User: The target is an HPr family phosphocarrier protein from a Planctomycetaceae bacterium.

Target sequence: MGDDSSFNGDSVRRSVRLECANGLHLTPITALVKKASEFGADIRIRFDGKMANAKSAMDLMLLGATFGAELDVEVTGDDALPAMEAIASVLAEKRD

Starting nanobody, numbered sequentially along the chain: EVQLVESGGGLVQAGGSLRLSCVASGIDIAGREMAWYRQPPGNERDWVATIWIALPLYADSVKGRFTVSRDNAKNTLYLQMNSLEPEDTATYYCWDTRRSIWGQGTLVTVSS

Here is the predicted structure of the unmutated complex.
Amino acid sequence: MGDDSSFNGDSVRRSVRLECANGLHLTPITALVKKASEFGADIRIRFDGKMANAKSAMDLMLLGATFGAELDVEVTGDDALPAMEAIASVLAEKRD
Amino acid sequence: EVQLVESGGGLVQAGGSLRLSCVASGIDIAGREMAWYRQPPGNERDWVATIWIALPLYADSVKGRFTVSRDNAKNTLYLQMNSLEPEDTATYYCWDTRRSIWGQGTLVTVSS
Repeated sequence: MGDDSSFNGDSVRRSVRLECANGLHLTPITALVKKASEFGADIRIRFDGKMANAKSAMDLMLLGATFGAELDVEVTGDDALPAMEAIASVLAEKRD
Repeated sequence: EVQLVESGGGLVQAGGSLRLSCVASGIDIAGREMAWYRQPPGNERDWVATIWIALPLYADSVKGRFTVSRDNAKNTLYLQMNSLEPEDTATYYCWDTRRSIWGQGTLVTVSS
């Protein structure tokens, strides 16, 4: 199918490339936290052996993701599918 | 032991205001990522606001009406709620985002 998502129980996983030219800095982080917080789902983002709670600005900042990073997004919960689409959209948005 | 104790809830008419407090003990809230959530009757908890350092973030449904703030000297997180609507009726919870610690909640009822 076209969305790269896999469903394993109530969990959805997807690899998303970070398209922010300056990496995961404050601007995309605040957009992520706001969007992630709108969902009840548990949203985890993994990069370089680290894991971040997408609802925590500090966790996202500590992830250290740079432009072009391949982020492993895992979403668990009843609203996991719409949450995954929303998060992937924010991460894939180009920012200069 | 870490505790978060919410207070300030009550019954208020639509258009009114309330100020909620969350007193923390066992942790220092200064610099912590803190949030308010609410749970309407019969529904899931919804995010209301987050404050990190000095940067507040709000759910669209409350932006412009609610203000999150903190008083580090009193170790207290606040939620000022203005222009309240019946849809704001819920139990409001204080939340330490990184430690996943909830308070007991305080009930806000907004009558039309």

Advisor: All structures and binding changes described here are computational predictions, not experimental observations.

User: What does the nanobody swap p.Leu55Phe do in CDR2?

Advisor: The starting nanobody has no reliable placement on the target, so Leu55 has no assignable contacts. The variant is a poorer predicted binder. Its placement is also uncertain, leaving the result unexplained, and the parent sequence keeps leucine.

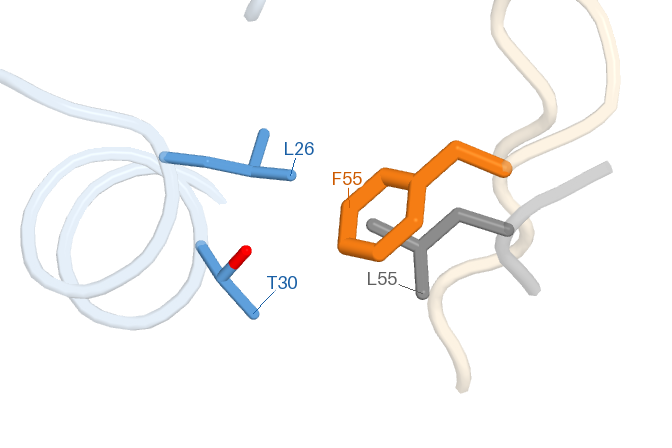
The p.Leu55Phe swap with target Leu26 and Thr30, showing the old side chain in gray, the new in orange and target residues in blue. The close-ups each come from a single predicted structure, whose polar contacts are dashed; the description keeps to bonds found in a majority of the models.

User: What about p.Glu33Arg in CDR1?

Advisor: Glu33 likewise has no dependable contacts. Reversing its charge gives a poorer predicted binder. There is still no settled complex to suggest why, and the swap is dropped.

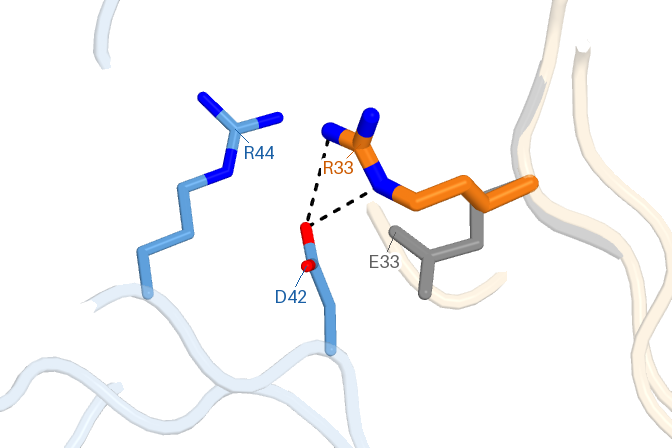
The p.Glu33Arg swap with target Asp42 and Arg44, the old binder laid onto the new pose.

User: And p.Trp52Phe in CDR2?

Advisor: Trp52's partners are also unknown. This step yields a far better predicted binder, which becomes the parent sequence. The nanobody now docks clearly, with Phe52 against target Ala57, Met58 and Met61. A compact aromatic ring probably fits this nonpolar helical patch more easily than the bulkier indole.

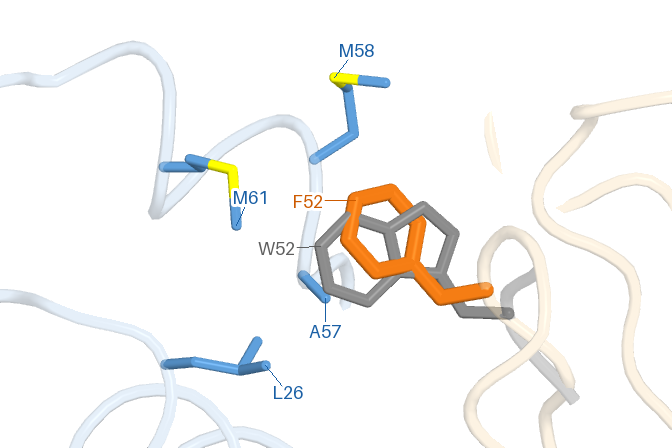
The p.Trp52Phe swap with target Leu26, Ala57, Met58 and Met61.

User: How does p.Ser100Arg fare in CDR3?

Advisor: Ser100 makes no lasting contact. The variant is a better predicted binder and is carried forward. Arg100 forms a salt bridge with target Asp42, so its reach and positive charge likely help.

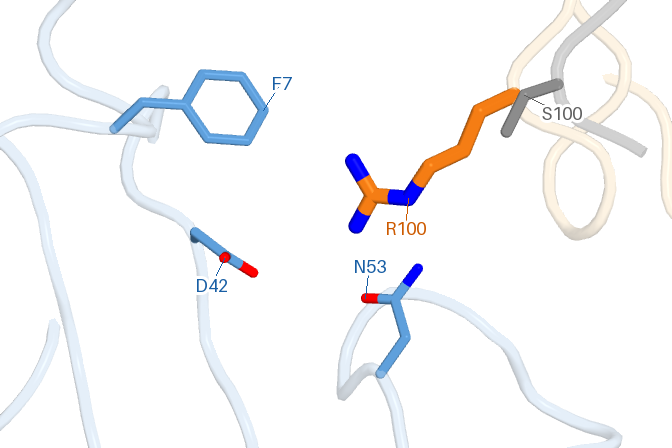
The p.Ser100Arg swap with target Phe7, Asp42 and Asn53.

User: What happens with p.Arg32Tyr/p.Glu33Asp/p.Leu57Ile/p.Thr97Gln?

Advisor: In CDR1, Arg32 has no consistent partner, while Glu33 rests against target Ser56 and Ala57, hydrogen bonding to the serine and the alanine's backbone. Leu57 in CDR2 lies on target Thr30 and Val33, and Thr97 in CDR3 touches target Ser56.

Together the swaps make a better predicted binder, the new parent sequence. Tyr32 leans on target Met58 and hydrogen bonds to target Asp59. Asp33 keeps the glutamate's contacts and adds a bond to the backbone of target Met58. Ile57 additionally reaches target Lys34, and Gln97 adds a bond to the backbone of target Lys55. Elsewhere, binder Phe52 gains target Leu26, while binder Arg98 loses its contact with target Met58 and its salt bridge to target Asp59. The added packing and hydrogen bonds plausibly outweigh that loss, but this step cannot credit any one swap.

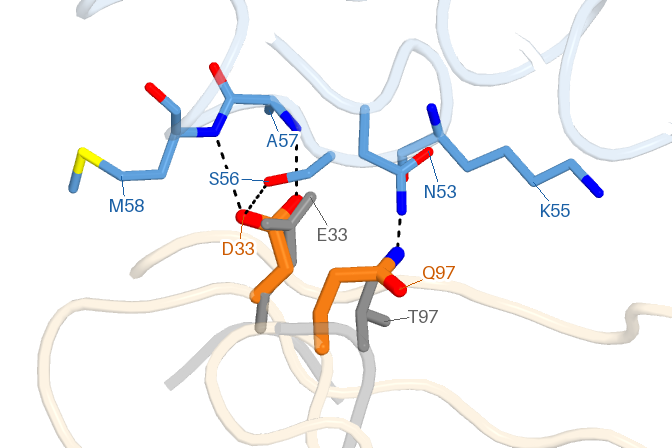
The p.Glu33Asp/p.Thr97Gln swaps with target Asn53, Lys55, Ser56, Ala57 and Met58.

User: What about p.Ala30Ser/p.Tyr32Arg/p.Asp33Glu/p.Phe52Leu?

Advisor: Ala30 in CDR1 has no regular contact. Tyr32 and Asp33 hold the target stretch from Ser56 to Asp59, and Phe52 covers target Leu26, Ala57, Met58 and Met61. The combination is a poorer predicted binder and is set aside. Neither Ser30 nor Arg32 engages the target, Glu33 preserves the aspartate's contacts, and Leu52 reaches only target Ala57 and Met58. Losing the aromatic rings may be the cost.

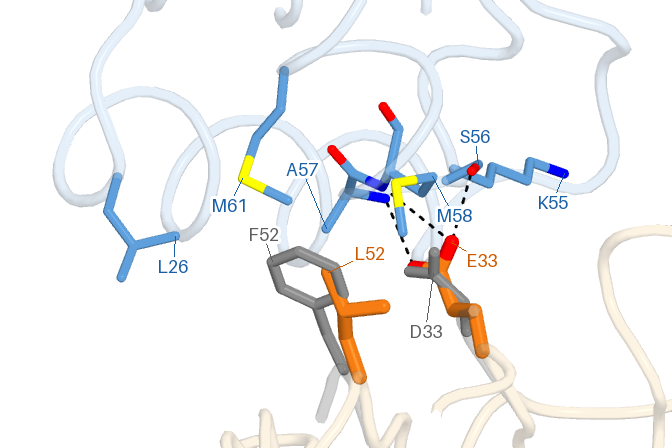
The p.Asp33Glu/p.Phe52Leu swaps with target Leu26, Ser56, Ala57, Met58 and Met61.

User: And p.Ile53Trp in CDR2?

Advisor: Ile53 has no stable partner. Predicted binding is about level, so the parent sequence stands. Trp53 does reach target Met61, but that contact apparently brings no net benefit.

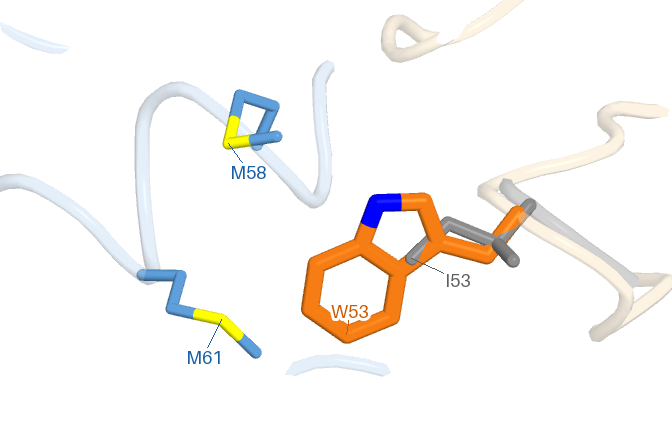
The p.Ile53Trp swap with target Met58 and Met61.

User: What does p.Leu55Pro do?

Advisor: Leu55 now sits against target Leu26. Proline makes a far poorer predicted binder, so leucine stays. Pro55 loses the contact, and binder Ala54 meets target Leu26 instead. Binder Tyr32 and Gln97 also lose their hydrogen bonds to the target. Proline restricts the backbone, so it may reshape CDR2 and shift the wider interface.

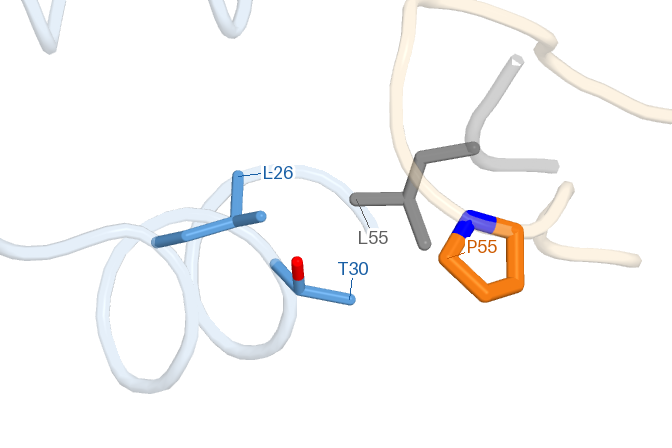
The p.Leu55Pro swap with target Leu26 and Thr30.

User: How about p.Gly31Ser in CDR1?

Advisor: Gly31 only grazes target Met58. The variant is a comparable predicted binder and is not adopted. Serine's contact is just as faint, suggesting a peripheral position.

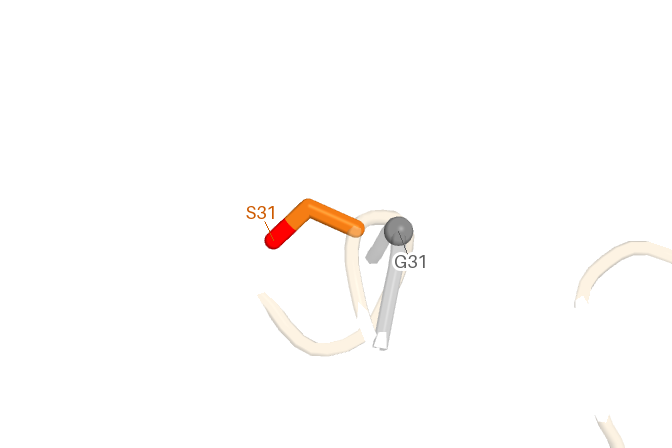
The p.Gly31Ser swap, with no target residue near enough to draw.

User: And p.Tyr58Thr in CDR2?

Advisor: Binder Tyr58 just brushes target Lys34. Predicted binding is essentially unchanged, and tyrosine remains. Threonine brushes the same lysine, so the ring probably contributes little there.

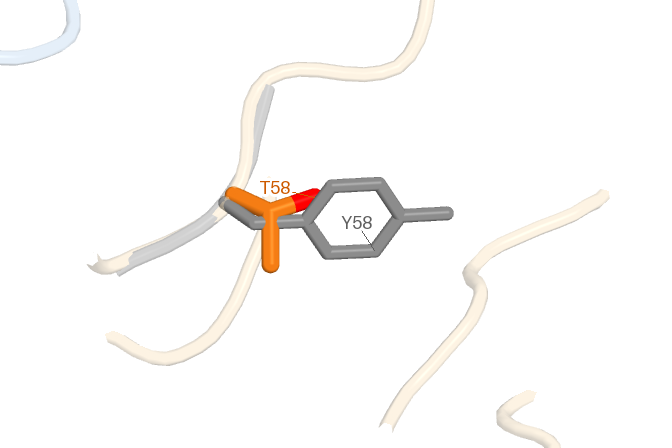
The p.Tyr58Thr swap, with no target residue within drawing range.

User: What comes of p.Asp28Thr/p.Tyr32Arg/p.Asp33Glu/p.Phe52Trp?

Advisor: Asp28 in CDR1 has no persistent contact, while Tyr32, Asp33 and Phe52 gather around target Met58, with Phe52 also touching target Leu26. This is a poorer predicted binder, leaving the parent sequence in place. Thr28 and Arg32 find no partner, and Glu33 retains the hydrogen bonds. Trp52 keeps target Ala57, Met58 and Met61 but misses Leu26. That gap and the lost tyrosine contacts are plausible causes, which this step cannot separate.

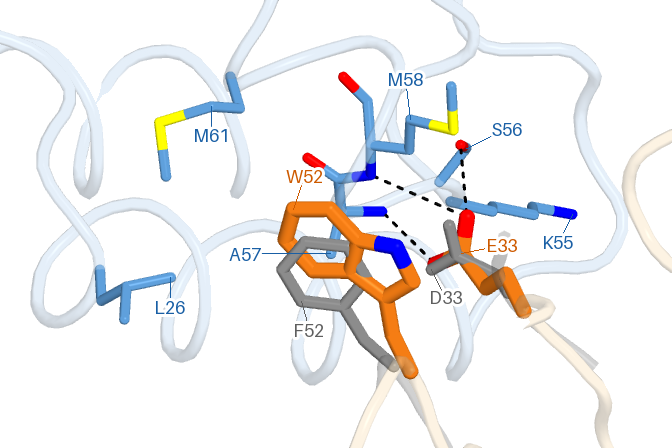
The p.Asp33Glu/p.Phe52Trp swaps with target Leu26, Ser56, Ala57, Met58 and Met61.

User: What about p.Asp33Glu/p.Phe52Tyr/p.Leu55Thr/p.Tyr58Lys?

Advisor: Asp33 bonds to target Ser56 and the adjoining backbone, Phe52 and Leu55 cover the nonpolar patch that includes target Leu26, and Tyr58 skims target Lys34. The result is a far poorer predicted binder and is discarded. It has no reliable placement, so new contacts cannot be read. Bringing hydroxyl groups to a nonpolar surface may contribute, though no swap is isolated.

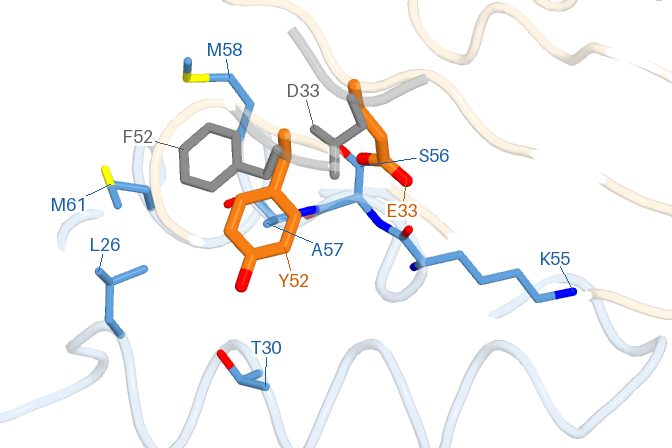
The p.Asp33Glu/p.Phe52Tyr swaps laid onto the parent's pose, with target Leu26, Ser56, Ala57, Met58 and Met61.

User: How does p.Arg100Lys fare?

Advisor: In the current parent sequence, Arg100 lies near the like-charged target Arg44, without its earlier salt bridge. Lysine gives a similar predicted binder, so arginine stays. Lys100 only lightly touches target Asn53, suggesting that neither side chain anchors this pose.

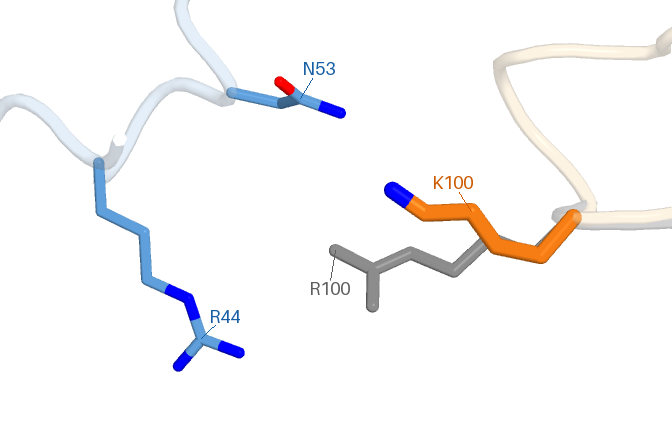
The p.Arg100Lys swap with target Arg44 and Asn53.

User: And p.Asp33Thr?

Advisor: Asp33 hydrogen bonds to target Ser56 and the backbone of target Ala57 and Met58. With threonine, the nanobody is a far poorer predicted binder, and aspartate is retained. The variant no longer docks convincingly. A carboxylate suits the exposed backbone NH groups at the start of a helix, and neutral, branched threonine probably cannot replace it.

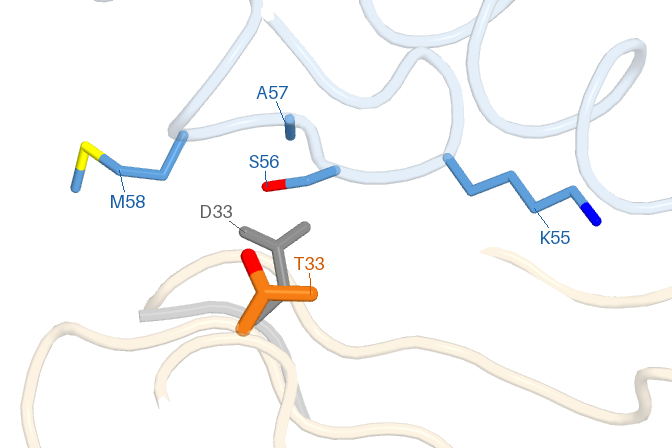
The p.Asp33Thr swap laid onto the parent's pose, with target Lys55, Ser56, Ala57 and Met58.

User: What does p.Phe52Leu do alone?

Advisor: Phe52 spans target Leu26, Ala57, Met58 and Met61. The swap produces a far poorer predicted binder and is not kept. Leu52 touches only target Ala57. Binder Tyr32 loses its bond to target Asp59, while binder Arg98 regains target Met58 and Asp59. Leucine seems too small to cover the patch. The contacts do not fully explain why the earlier combination containing it suffers less.

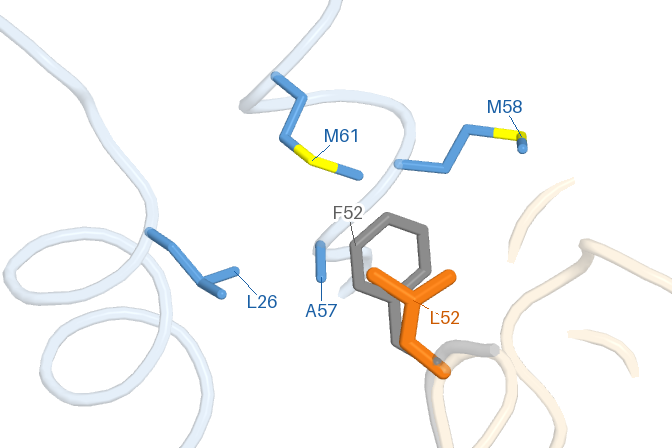
The p.Phe52Leu swap with target Leu26, Ala57, Met58 and Met61.

User: And p.Phe52Arg?

Advisor: Phe52 starts from those same nonpolar contacts. Arginine makes a far poorer predicted binder, so phenylalanine stays. No dependable complex emerges, plausibly because burying a charge among leucine and methionine side chains is costly.

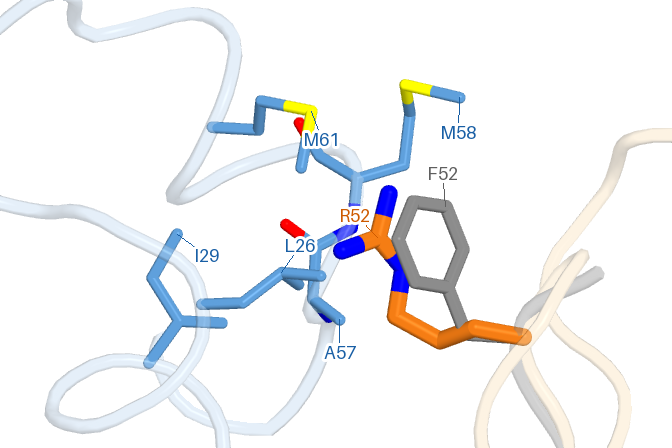
The p.Phe52Arg swap laid onto the parent's pose, with target Leu26, Ile29, Ala57, Met58 and Met61.

User: Which design comes out best overall?

Advisor: The one carrying p.Arg32Tyr/p.Glu33Asp/p.Trp52Phe/p.Leu57Ile/p.Thr97Gln/p.Ser100Arg. It is a far better predicted binder than the start, with a confidently modelled interface.

Its sequence: EVQLVESGGGLVQAGGSLRLSCVASGIDIAGYDMAWYRQPPGNERDWVATIFIALPIYADSVKGRFTVSRDNAKNTLYLQMNSLEPEDTATYYCWDQRRRIWGQGTLVTVSS

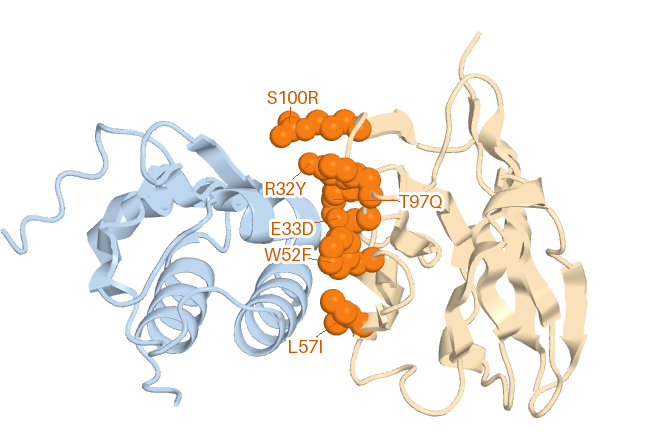
The whole final complex, with the target pale blue, the binder pale orange and side chains that differ from the start as orange spheres.

User: What does this target want from a binder?

Advisor: The predictions most clearly favor phenylalanine at binder position 52, covering target Leu26, Ala57, Met58 and Met61, and a carboxylate at position 33, bonding to target Ser56 and the helix backbone beyond it. Aspartate serves there, although glutamate can make the same contacts. Leucine at position 55 extends the packing on target Leu26.

Around this core, the favored design has Tyr32 on target Met58 and Asp59, Gln97 bonding to the backbone of target Lys55, and nonpolar Ile57 on target Thr30, Val33 and Lys34, though these swaps are supported only as a group. From the framework, Trp47 rests on target Lys34 and Ser37, and Asp60 forms a salt bridge with that lysine. Arginine and lysine do about equally well at binder position 100, and the swaps tried at 31, 53 and 58 matter little.

The predictions argue against leucine, tryptophan or arginine at binder position 52, threonine or arginine at 33, and proline or phenylalanine at 55.